The target was the MsrB domain of peptide methionine sulfoxide reductase MsrA/MsrB from Helicobacter pylori.

Target sequence: DEVLKKKLTKLQYEVTQNKHTEKPFENEYYNKEEEGIYVDITTGEPLFSSADKYDSGCGWPSFSKPINKDVVKYEDDESLNRKRIEVLSRIGKAHLGHVFNDGPKELGGLRYCINSAALRFIPL

Starting antibody Fv, numbered sequentially along each chain: VH: QVQLVQSGAEVKKPGASVKVSCKASGYTFTDYNIHWVRQAPGQGLEWVGWISTYIDFAFYAQKFRGRVTMTRDTSISTAYMELSRLRSDDTAVYYCARADPSILLFVYFEDPWGRGTLVTVSS VL: QAVLTQPPSVSGAPGQRVTISCTGSSSLIGDGNSVHWYQQLPGTAPKLLIYEDDERPSGVPDRFSGSKSGTSASLAITGLQAEDEADYYCQSFDENRFVEVFGGGTQLTVL

Backbone model:
């Protein structure tokens, strides 16, 4: 935790450790189209691929699936007086964002809505 | 008790491929990543890349991308590194070593390493 | 490409102290990074000597010590013995390129 405070910006720390949500359309990766992978900012574990990224119009980076089903975990989240499914990283247990069932049907119907501050992009 | 047993020395011609194996015992194979490090004769250590044994994902140093493939077979606790389109400057001892996947930013390579596999590329 | 720089060689007489430096950019050596050291005896695979800047694995004598200040790390060996004659490598993670980096190595000769 002390190492994370040294390595992470305040925003990255608050998102991953305290479940803060970034501003829509004002985050690093919402419109990024470059090929590569997105890793857990806290551990470096690969989480998502650019191949699964799509423009959902929601203001945060959106993915149809993780790079492997086992790199993320899920918890019920009833904050904000509504039911959502929180997505966390397997190793770092970092808050990433939420998953919804309104994604493109041709890609499996899921939308992983993920905070850019929880990720680091690594090109090719 | 921990061991990484590597395959034997190989002699190859330029343009060929080589596949080196690294068989683990004495620990749970999928709990650790496997890194590959090479050392040309009389030279220093050079990191090649790593594979996550848990999710079968690999990442390579830029200079090897397009020529190296790392895989693993969890049923026999074995990691593999295949290097294609070999050149004479690929002559090196290739080591495997394990590392904790949760500390990538602070990763160090745990003892013991594999004893190394000499790959010689000559025309 | 980011580089960890070590002197190519150092020497010392038995019983003396030697140090081996490892320098690099702040992205390789800094407050948020760890530097690790390996000993490679002739004809063998490397062995972990120091991890996380200054920690010794079980079995490594306390005459080996590590330190880090600014963008420089140092391995110190006191009470130098003939069996310490080996190559020594530092290593850290290059966060910008997402790769592991070794220093060029230092050949220690015991006179």
């Amino acid at each position: 935790d002390e190492v994370l405070k040294k390595k992470l910006t305040k925003l990255q720390y608050e998102v991953t450790q305290n479940k803060h949500t970034e501003k829509p359309f004002e985050n690093e990766y919402y419109n990024k189209e470059e090929e590569g992978i997105y890793v857990d900012i806290t551990t470096g574990e690969p989480l998502f691929s650019s191949a699964d990224k799509y423009d959902s119009g929601c203001g945060w980076p959106s993915f149809s699936k993780p790079i492997n089903k086992d790199v993320v975990k899920y918890e019920d989240d009833e904050s904000l007086n509504r039911k959502r499914i929180e997505v966390l990283s397997r190793i770092g247990k970092a808050h990433l964002g939420h998953v919804f069932n309104d994604g493109p049907k041709e890609l499996g119907g899921l939308r992983y809505c993920i905070n850019s501050a929880a990720l680091r992009f690594i090109p090719l | 008790q921990v061991q990484l047993v590597q395959s034997g020395a190989e002699v190859k011609k330029p343009g060929a491929s080589v596949k080196v194996s690294c068989k683990a015992s004495g620990y749970t194979f999928t709990d650790y990543n496997i890194h590959w490090v090479r050392q040309a004769p009389g030279q220093g250590l050079e990191w090649v890349g790593w594979i996550s044994t848990y999710i079968d994902f690999a990442f390579y140093a830029q200079k090897f991308r397009g020529r190296v493939t790392m895989t693993r077979d969890t049923s026999i606790s074995t990691a593999y590194m295949e290097l294609s389109r070999l050149r004479s400057d690929d002559t090196a001892v290739y080591y495997c070593a394990r590392a904790d996947p949760s500390i990538l930013l602070f990763v160090y390579f745990e003892d013991p390493w594999g004893r190394g596999t000499l790959v010689t590329v000559s025309s | 490409q980011a580089v960890l720089t070590q002197p190519p060689s150092v020497s010392g007489a038995p019983g003396q102290r030697v140090t081996i430096s490892c320098t690099g950019s702040s992205s390789l050596i800094g407050d948020g990074n760890s530097v690790h050291w390996y000993q490679q005896l002739p004809g063998t695979a490397p062995k972990l000597l120091i991890y996380e800047d200054d920690e010794r694995p079980s079995g490594v004598p306390d005459r080996f010590s590590g330190s880090k200040s600014g963008t420089s790390a140092s391995l110190a060996i006191t009470g130098l013995q003939a069996e310490d004659e080996a190559d020594y490598y530092c290593q850290s993670f290059d966060e910008n390129r997402f790769v592991e980096v070794f220093g060029g190595g230092t050949q220690l000769t015991v006179l």

All structures and outcomes here are computed predictions rather than measurements, and real binding may differ.

## Mutant 1: Neighbors in CDR-H3

Under heavy-chain P101->Q + S102->E, predicted affinity for the target went up. P101 had rested against target I91, whereas glutamine used its polar side chain to hydrogen bond with target R90. The longer E102 took over the packing against I91, which serine had only grazed. Either change could have helped, and both were carried forward into the parent sequence, the best design so far.

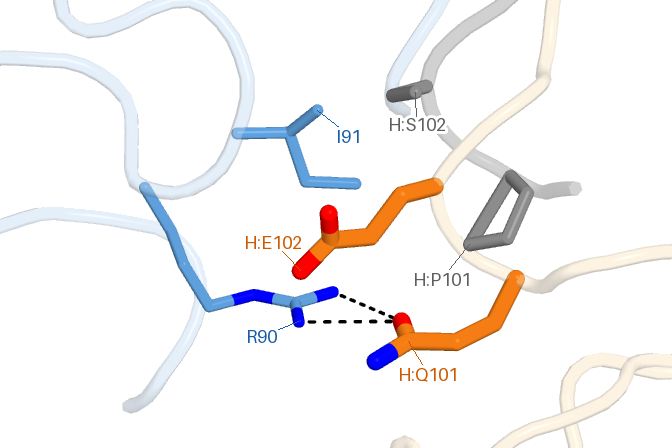
Heavy-chain P101->Q + S102->E beside target R90 and I91, with old side chains in gray, new ones in orange and target residues in blue. Throughout, dashed lines are the polar contacts of just the one model drawn; only those that persist from model to model count as bonds in the text.

## Mutant 2: Two light-chain loops

Light-chain S34->D + F98->G, when placed in the parent sequence, shifted predicted binding slightly for the better. F98 had lain against target I37, V39, G44 and I122, while glycine only brushed I122. Position 34 made no lasting contact in either form. The contacts did not explain the gain, but the ring appeared dispensable, and both changes were kept.

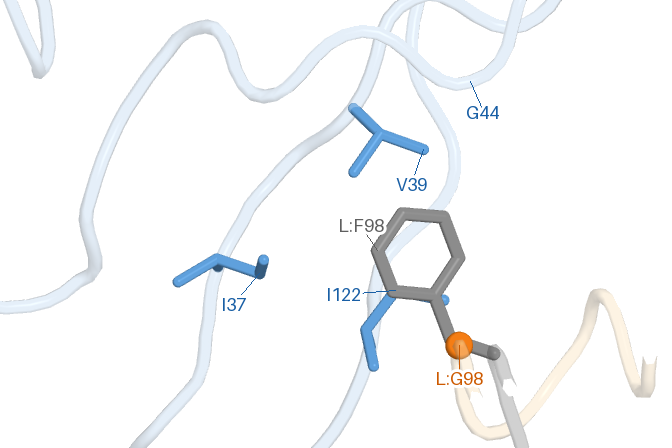
Light-chain F98->G beside target I37, V39, G44 and I122.

## Mutant 3: A ring and a charge

The binder was modified through heavy-chain F57->T + light-chain E95->R, and its predicted affinity fell sharply. F57 had packed against target P46 and I67, and E95 had formed salt bridges with target K7 and R120. The mutant could not be placed reliably on the target. Shrinking the ring and putting a positive charge beside two others were both plausible causes, and neither change was kept.

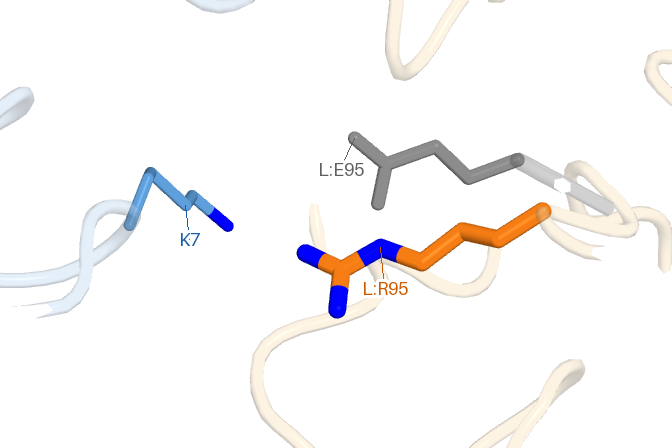
Light-chain E95->R near target K7, with the old binder laid onto the new pose.

## Mutant 4: An acid in CDR-H2

The heavy-chain Y54->D variant was predicted to lose affinity and was dropped. Tyrosine had packed against target R90. Aspartate formed a salt bridge with it instead, while heavy-chain Q101 lost its hydrogen bond to the same arginine. This suggested that R90 was better served by an aromatic face and a neutral polar partner than by a short acid.

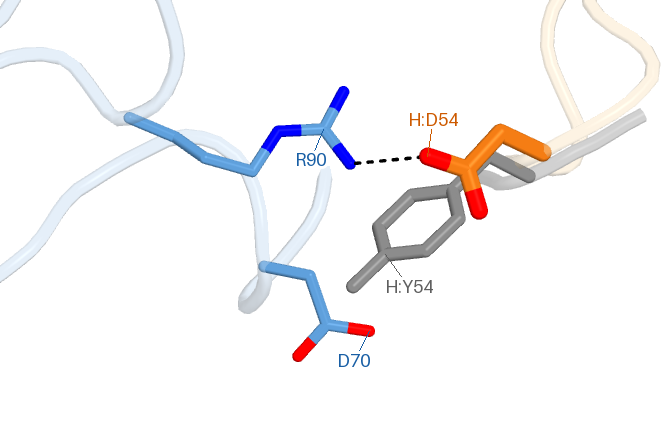
Heavy-chain Y54->D beside target D70 and R90.

## Mutant 5: Both CDR3 loops

Under heavy-chain L104->I + heavy-chain E110->L + light-chain E95->P, expected affinity held about steady. The binder shifted, moving position 104 from target G44 and E45 to L4 and T42. Proline still touched target R120 but gave up both salt bridges, and position 110 had no stable contact before or after. New contacts, including a backbone hydrogen bond between heavy-chain L105 and target T42, may have compensated. The parent sequence stayed as it was.

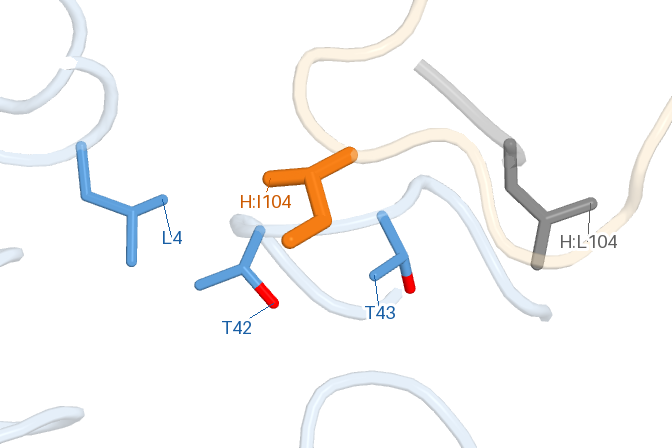
Heavy-chain L104->I near target L4, T42 and T43, with the old binder laid onto the new pose.

## Mutant 6: Longer side chains in CDR-L3

Light-chain N96->M + G98->R, when placed in the parent sequence, shifted modelled binding far for the worse. N96 had hydrogen bonded to target R120, and G98 had just reached target I122. No dependable binding pose emerged for the mutant. Methionine lacks asparagine's amide, and a bulky, charged arginine may have fitted poorly beside the nonpolar I122. Both were discarded.

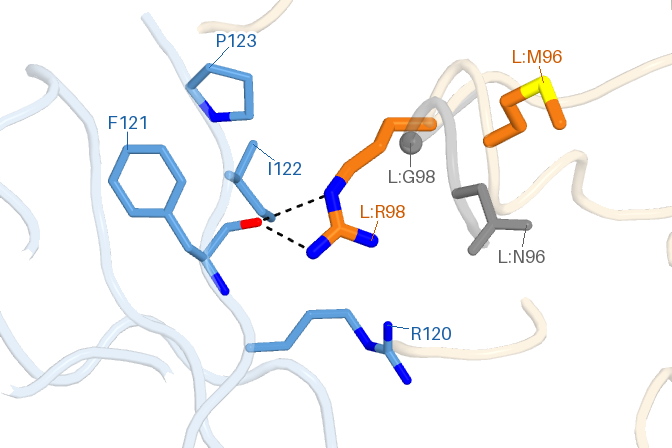
Light-chain N96->M + G98->R near target R120, F121, I122 and P123, with the old binder laid onto the new pose.

## Mutant 7: Close chemical relatives

With heavy-chain F57->Y + light-chain N96->D as the modification, computed affinity fell. Tyrosine preserved the packing against target P46 and I67, and aspartate turned the hydrogen bond with target R120 into a salt bridge. However, heavy-chain I55 and F59 lost touch with target V71 and L124, respectively. That lost packing may have outweighed the new charge pair, though neither change could be blamed alone. The pair was set aside.

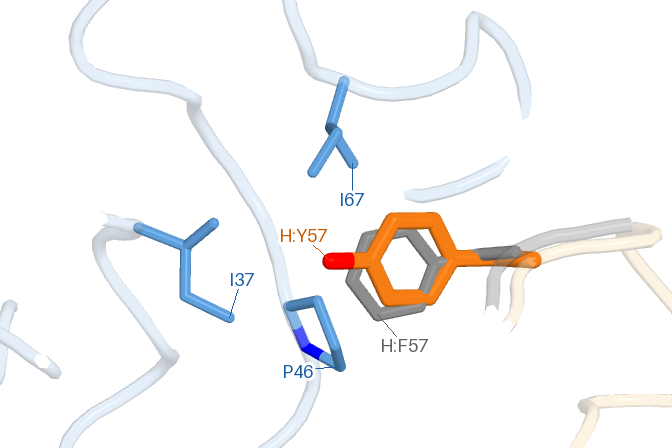
Heavy-chain F57->Y beside target I37, P46 and I67.

## Mutant 8: An isomer and two hydroxyls

The heavy-chain L104->I + heavy-chain F109->Y + light-chain V99->S variant was expected to keep roughly the affinity of the parent sequence. Isoleucine lay against target G44 and E45 just as leucine had, and the other two positions made no consistent contact in either form. Some heavy-chain packing against target V71 and L124 disappeared. The combination was not adopted.

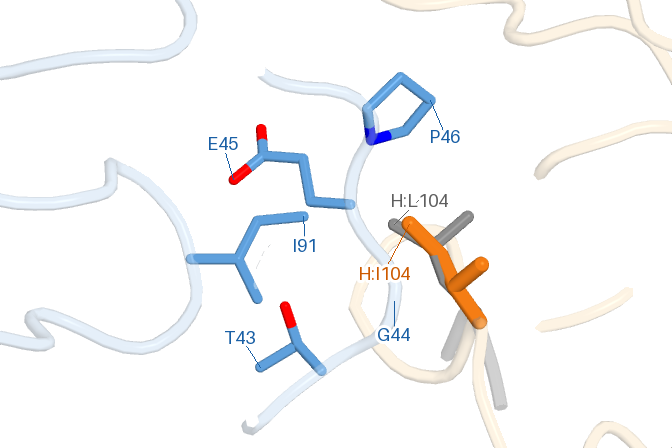
Heavy-chain L104->I beside target T43, G44, E45, P46 and I91.

## Mutant 9: The isomer alone

Under heavy-chain L104->I alone, predicted affinity went up, and the change joined the parent sequence. Its partners were still target G44 and E45, so the contacts offered no clear reason. Isoleucine branches closer to the backbone, which may have steadied CDR-H3 or fitted this target loop more snugly. By comparison, the two extra changes in mutant 8 appeared, taken together, to have cancelled the benefit.

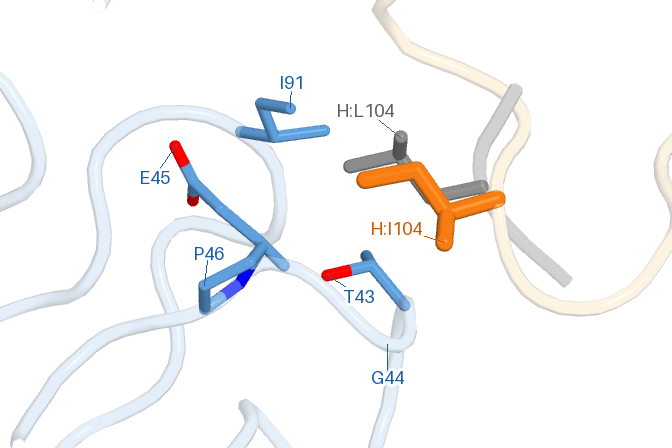
Heavy-chain L104->I with target T43, G44, E45, P46 and I91 around it.

## Mutant 10: Two leucines and a serine

Heavy-chain I103->L + light-chain V99->S + light-chain E100->L, when placed in the parent sequence, favorably shifted predicted binding. None of these positions held a steady contact with the target before or after, and heavy-chain L105 lost its packing against target K7. The contacts left the gain unexplained, although an indirect effect on loop shape was possible. All three changes were carried forward.

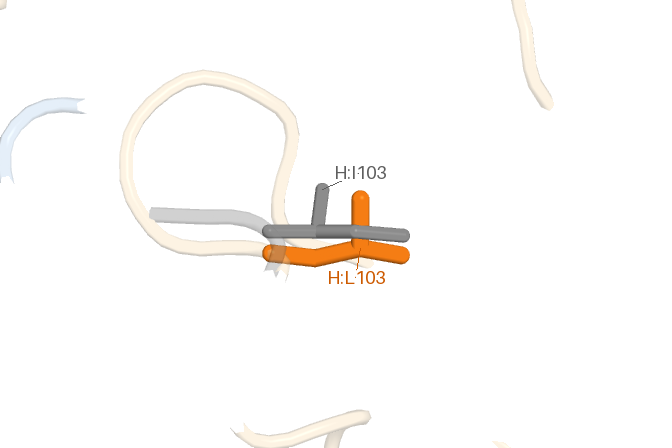
Heavy-chain I103->L, with no target residue close enough to be drawn.

## Mutant 11: Glycine and proline

The binder was altered through light-chain N33->G + E95->P, and its modelled affinity fell steeply. Position 33 had no regular partner on the target either way. Proline stayed against target R120 but could not replace glutamate's salt bridges to K7 and R120, and neighboring light-chain N96 also lost its hydrogen bond to R120. Losing this polar network was the likely cost, and the mutant was dropped.

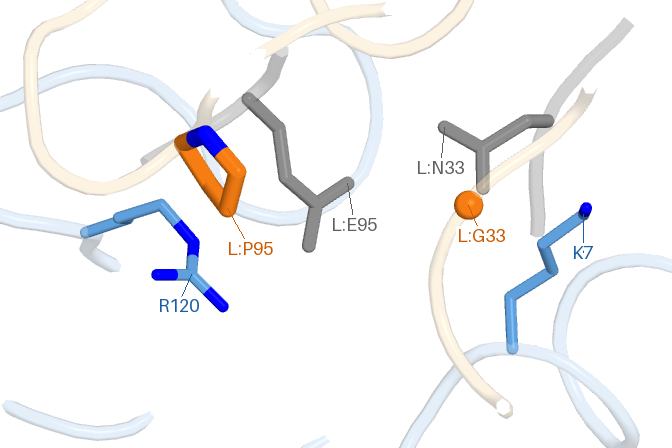
Light-chain N33->G + E95->P with target K7 and R120.

## Mutant 12: Proline with another partner

The heavy-chain V107->I + light-chain E95->P variant was predicted to lose a great deal of affinity and was not kept. Position 107 made no stable contact as either residue, while the same salt bridges and light-chain N96 hydrogen bond vanished again. The repeat pointed toward proline, although mutant 5 had tolerated it with different companions, an earlier parent sequence and a shifted pose.

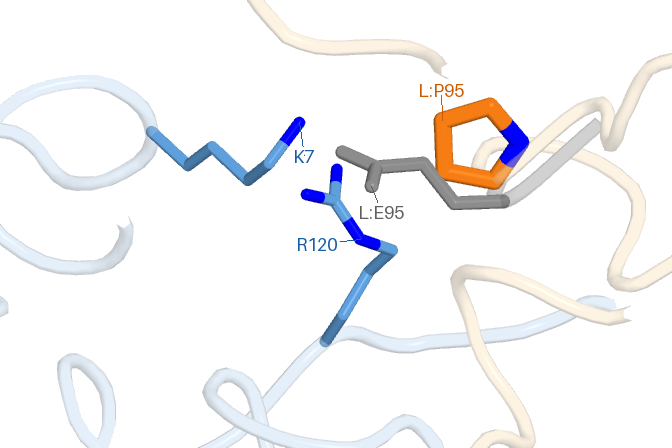
Light-chain E95->P beside target K7 and R120.

## Mutant 13: Two heavy-chain loops

Under heavy-chain I55->S + E102->M, computed affinity went down sharply. I55 had packed against target N68 and V71 and made a backbone hydrogen bond to N68. The small, polar serine only skimmed those residues, and the binder moved on the target. Since methionine preserved the contact with target I91, the loss at position 55 seemed the likelier cause. Neither change was retained.

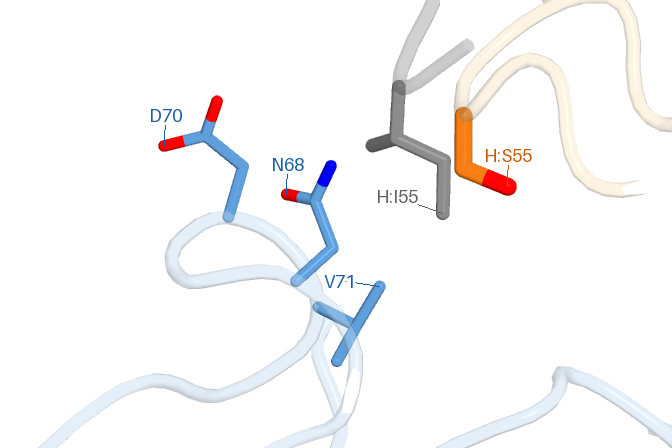
Heavy-chain I55->S beside target N68, D70 and V71.

## Mutant 14: Tryptophan and methionine

Heavy-chain F106->W + light-chain R97->M, when placed in the parent sequence, unfavorably shifted expected binding. Both old residues had made only glancing contacts, whereas tryptophan settled against target K7 and T42, and methionine against target P123. Meanwhile, light-chain E95 lost its salt bridge to K7, and light-chain N96 its hydrogen bond to target R120. The added packing apparently did not repay those losses, and the parent sequence stood.

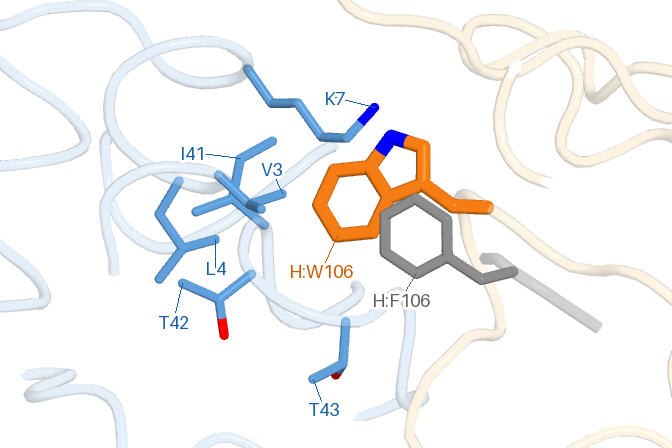
Heavy-chain F106->W among target V3, L4, K7, I41, T42 and T43.

## Mutant 15: Three uncharged replacements

With heavy-chain E102->I + light-chain E95->Q + light-chain N96->V introduced, predicted affinity fell a long way. Isoleucine kept the contact with target I91 and added T43. Glutamine hydrogen bonded to target R120 but lacked the charge for either salt bridge, while valine gave up asparagine's bond to R120 and merely grazed target F121 and P123. Weaker pairing with the target's basic residues again seemed responsible, and the changes were discarded.

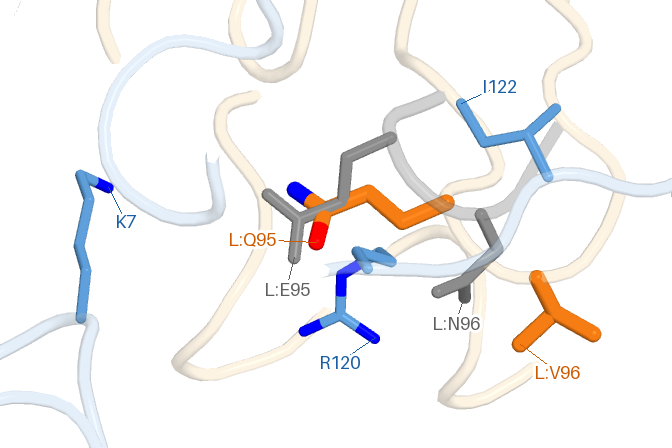
Light-chain E95->Q + N96->V beside target K7, R120 and I122.

## The final design

The best design overall was mutant 10, predicted to bind far better than the starting antibody and with a confidently modelled interface. It carried heavy-chain P101->Q + S102->E + I103->L + L104->I and light-chain S34->D + F98->G + V99->S + E100->L.

Final sequence: VH: QVQLVQSGAEVKKPGASVKVSCKASGYTFTDYNIHWVRQAPGQGLEWVGWISTYIDFAFYAQKFRGRVTMTRDTSISTAYMELSRLRSDDTAVYYCARADQELILFVYFEDPWGRGTLVTVSS VL: QAVLTQPPSVSGAPGQRVTISCTGSSSLIGDGNDVHWYQQLPGTAPKLLIYEDDERPSGVPDRFSGSKSGTSASLAITGLQAEDEADYYCQSFDENRGSLVFGGGTQLTVL

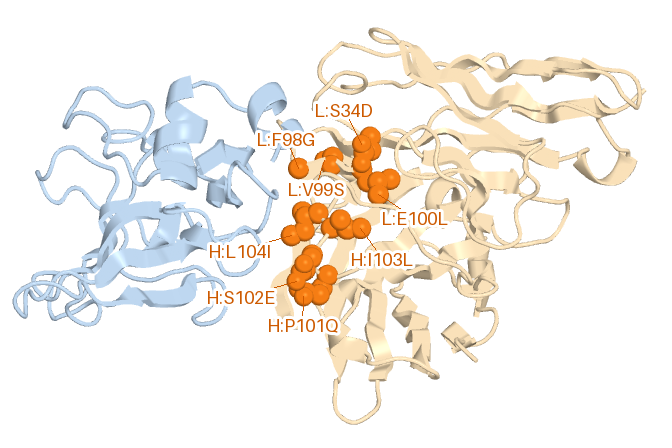
The whole final complex, with the target in pale blue, the binder in pale orange and side chains that differ from the start as orange spheres.

## What this target wants from a binder

The predictions favored large nonpolar side chains in heavy-chain CDR-H2: W50 against target P46, Y54 against R90, I55 against N68 and V71, F57 against P46 and I67, and F59 against I37, I122 and L124. In heavy-chain CDR-H3, they favored a hydrogen-bonding Q101 for target R90, a side chain at 102 long enough to reach I91, and isoleucine over leucine at 104 beside G44 and E45. Heavy-chain L105 added packing and a backbone hydrogen bond with target T43.

On the light chain, the preferred arrangement was an acidic E95 bridging target K7 and R120, a neutral amide at N96 bonding to R120, and no need for bulk at 98.

The predictions generally argued against disturbing that polar network, even for extra packing, and against small polar residues in place of the large CDR-H2 side chains, although most of this evidence came from combined changes. A new salt bridge was not enough in itself: the mutants that gained one at heavy-chain 54 or light-chain 96 lost packing and were both predicted to bind less well.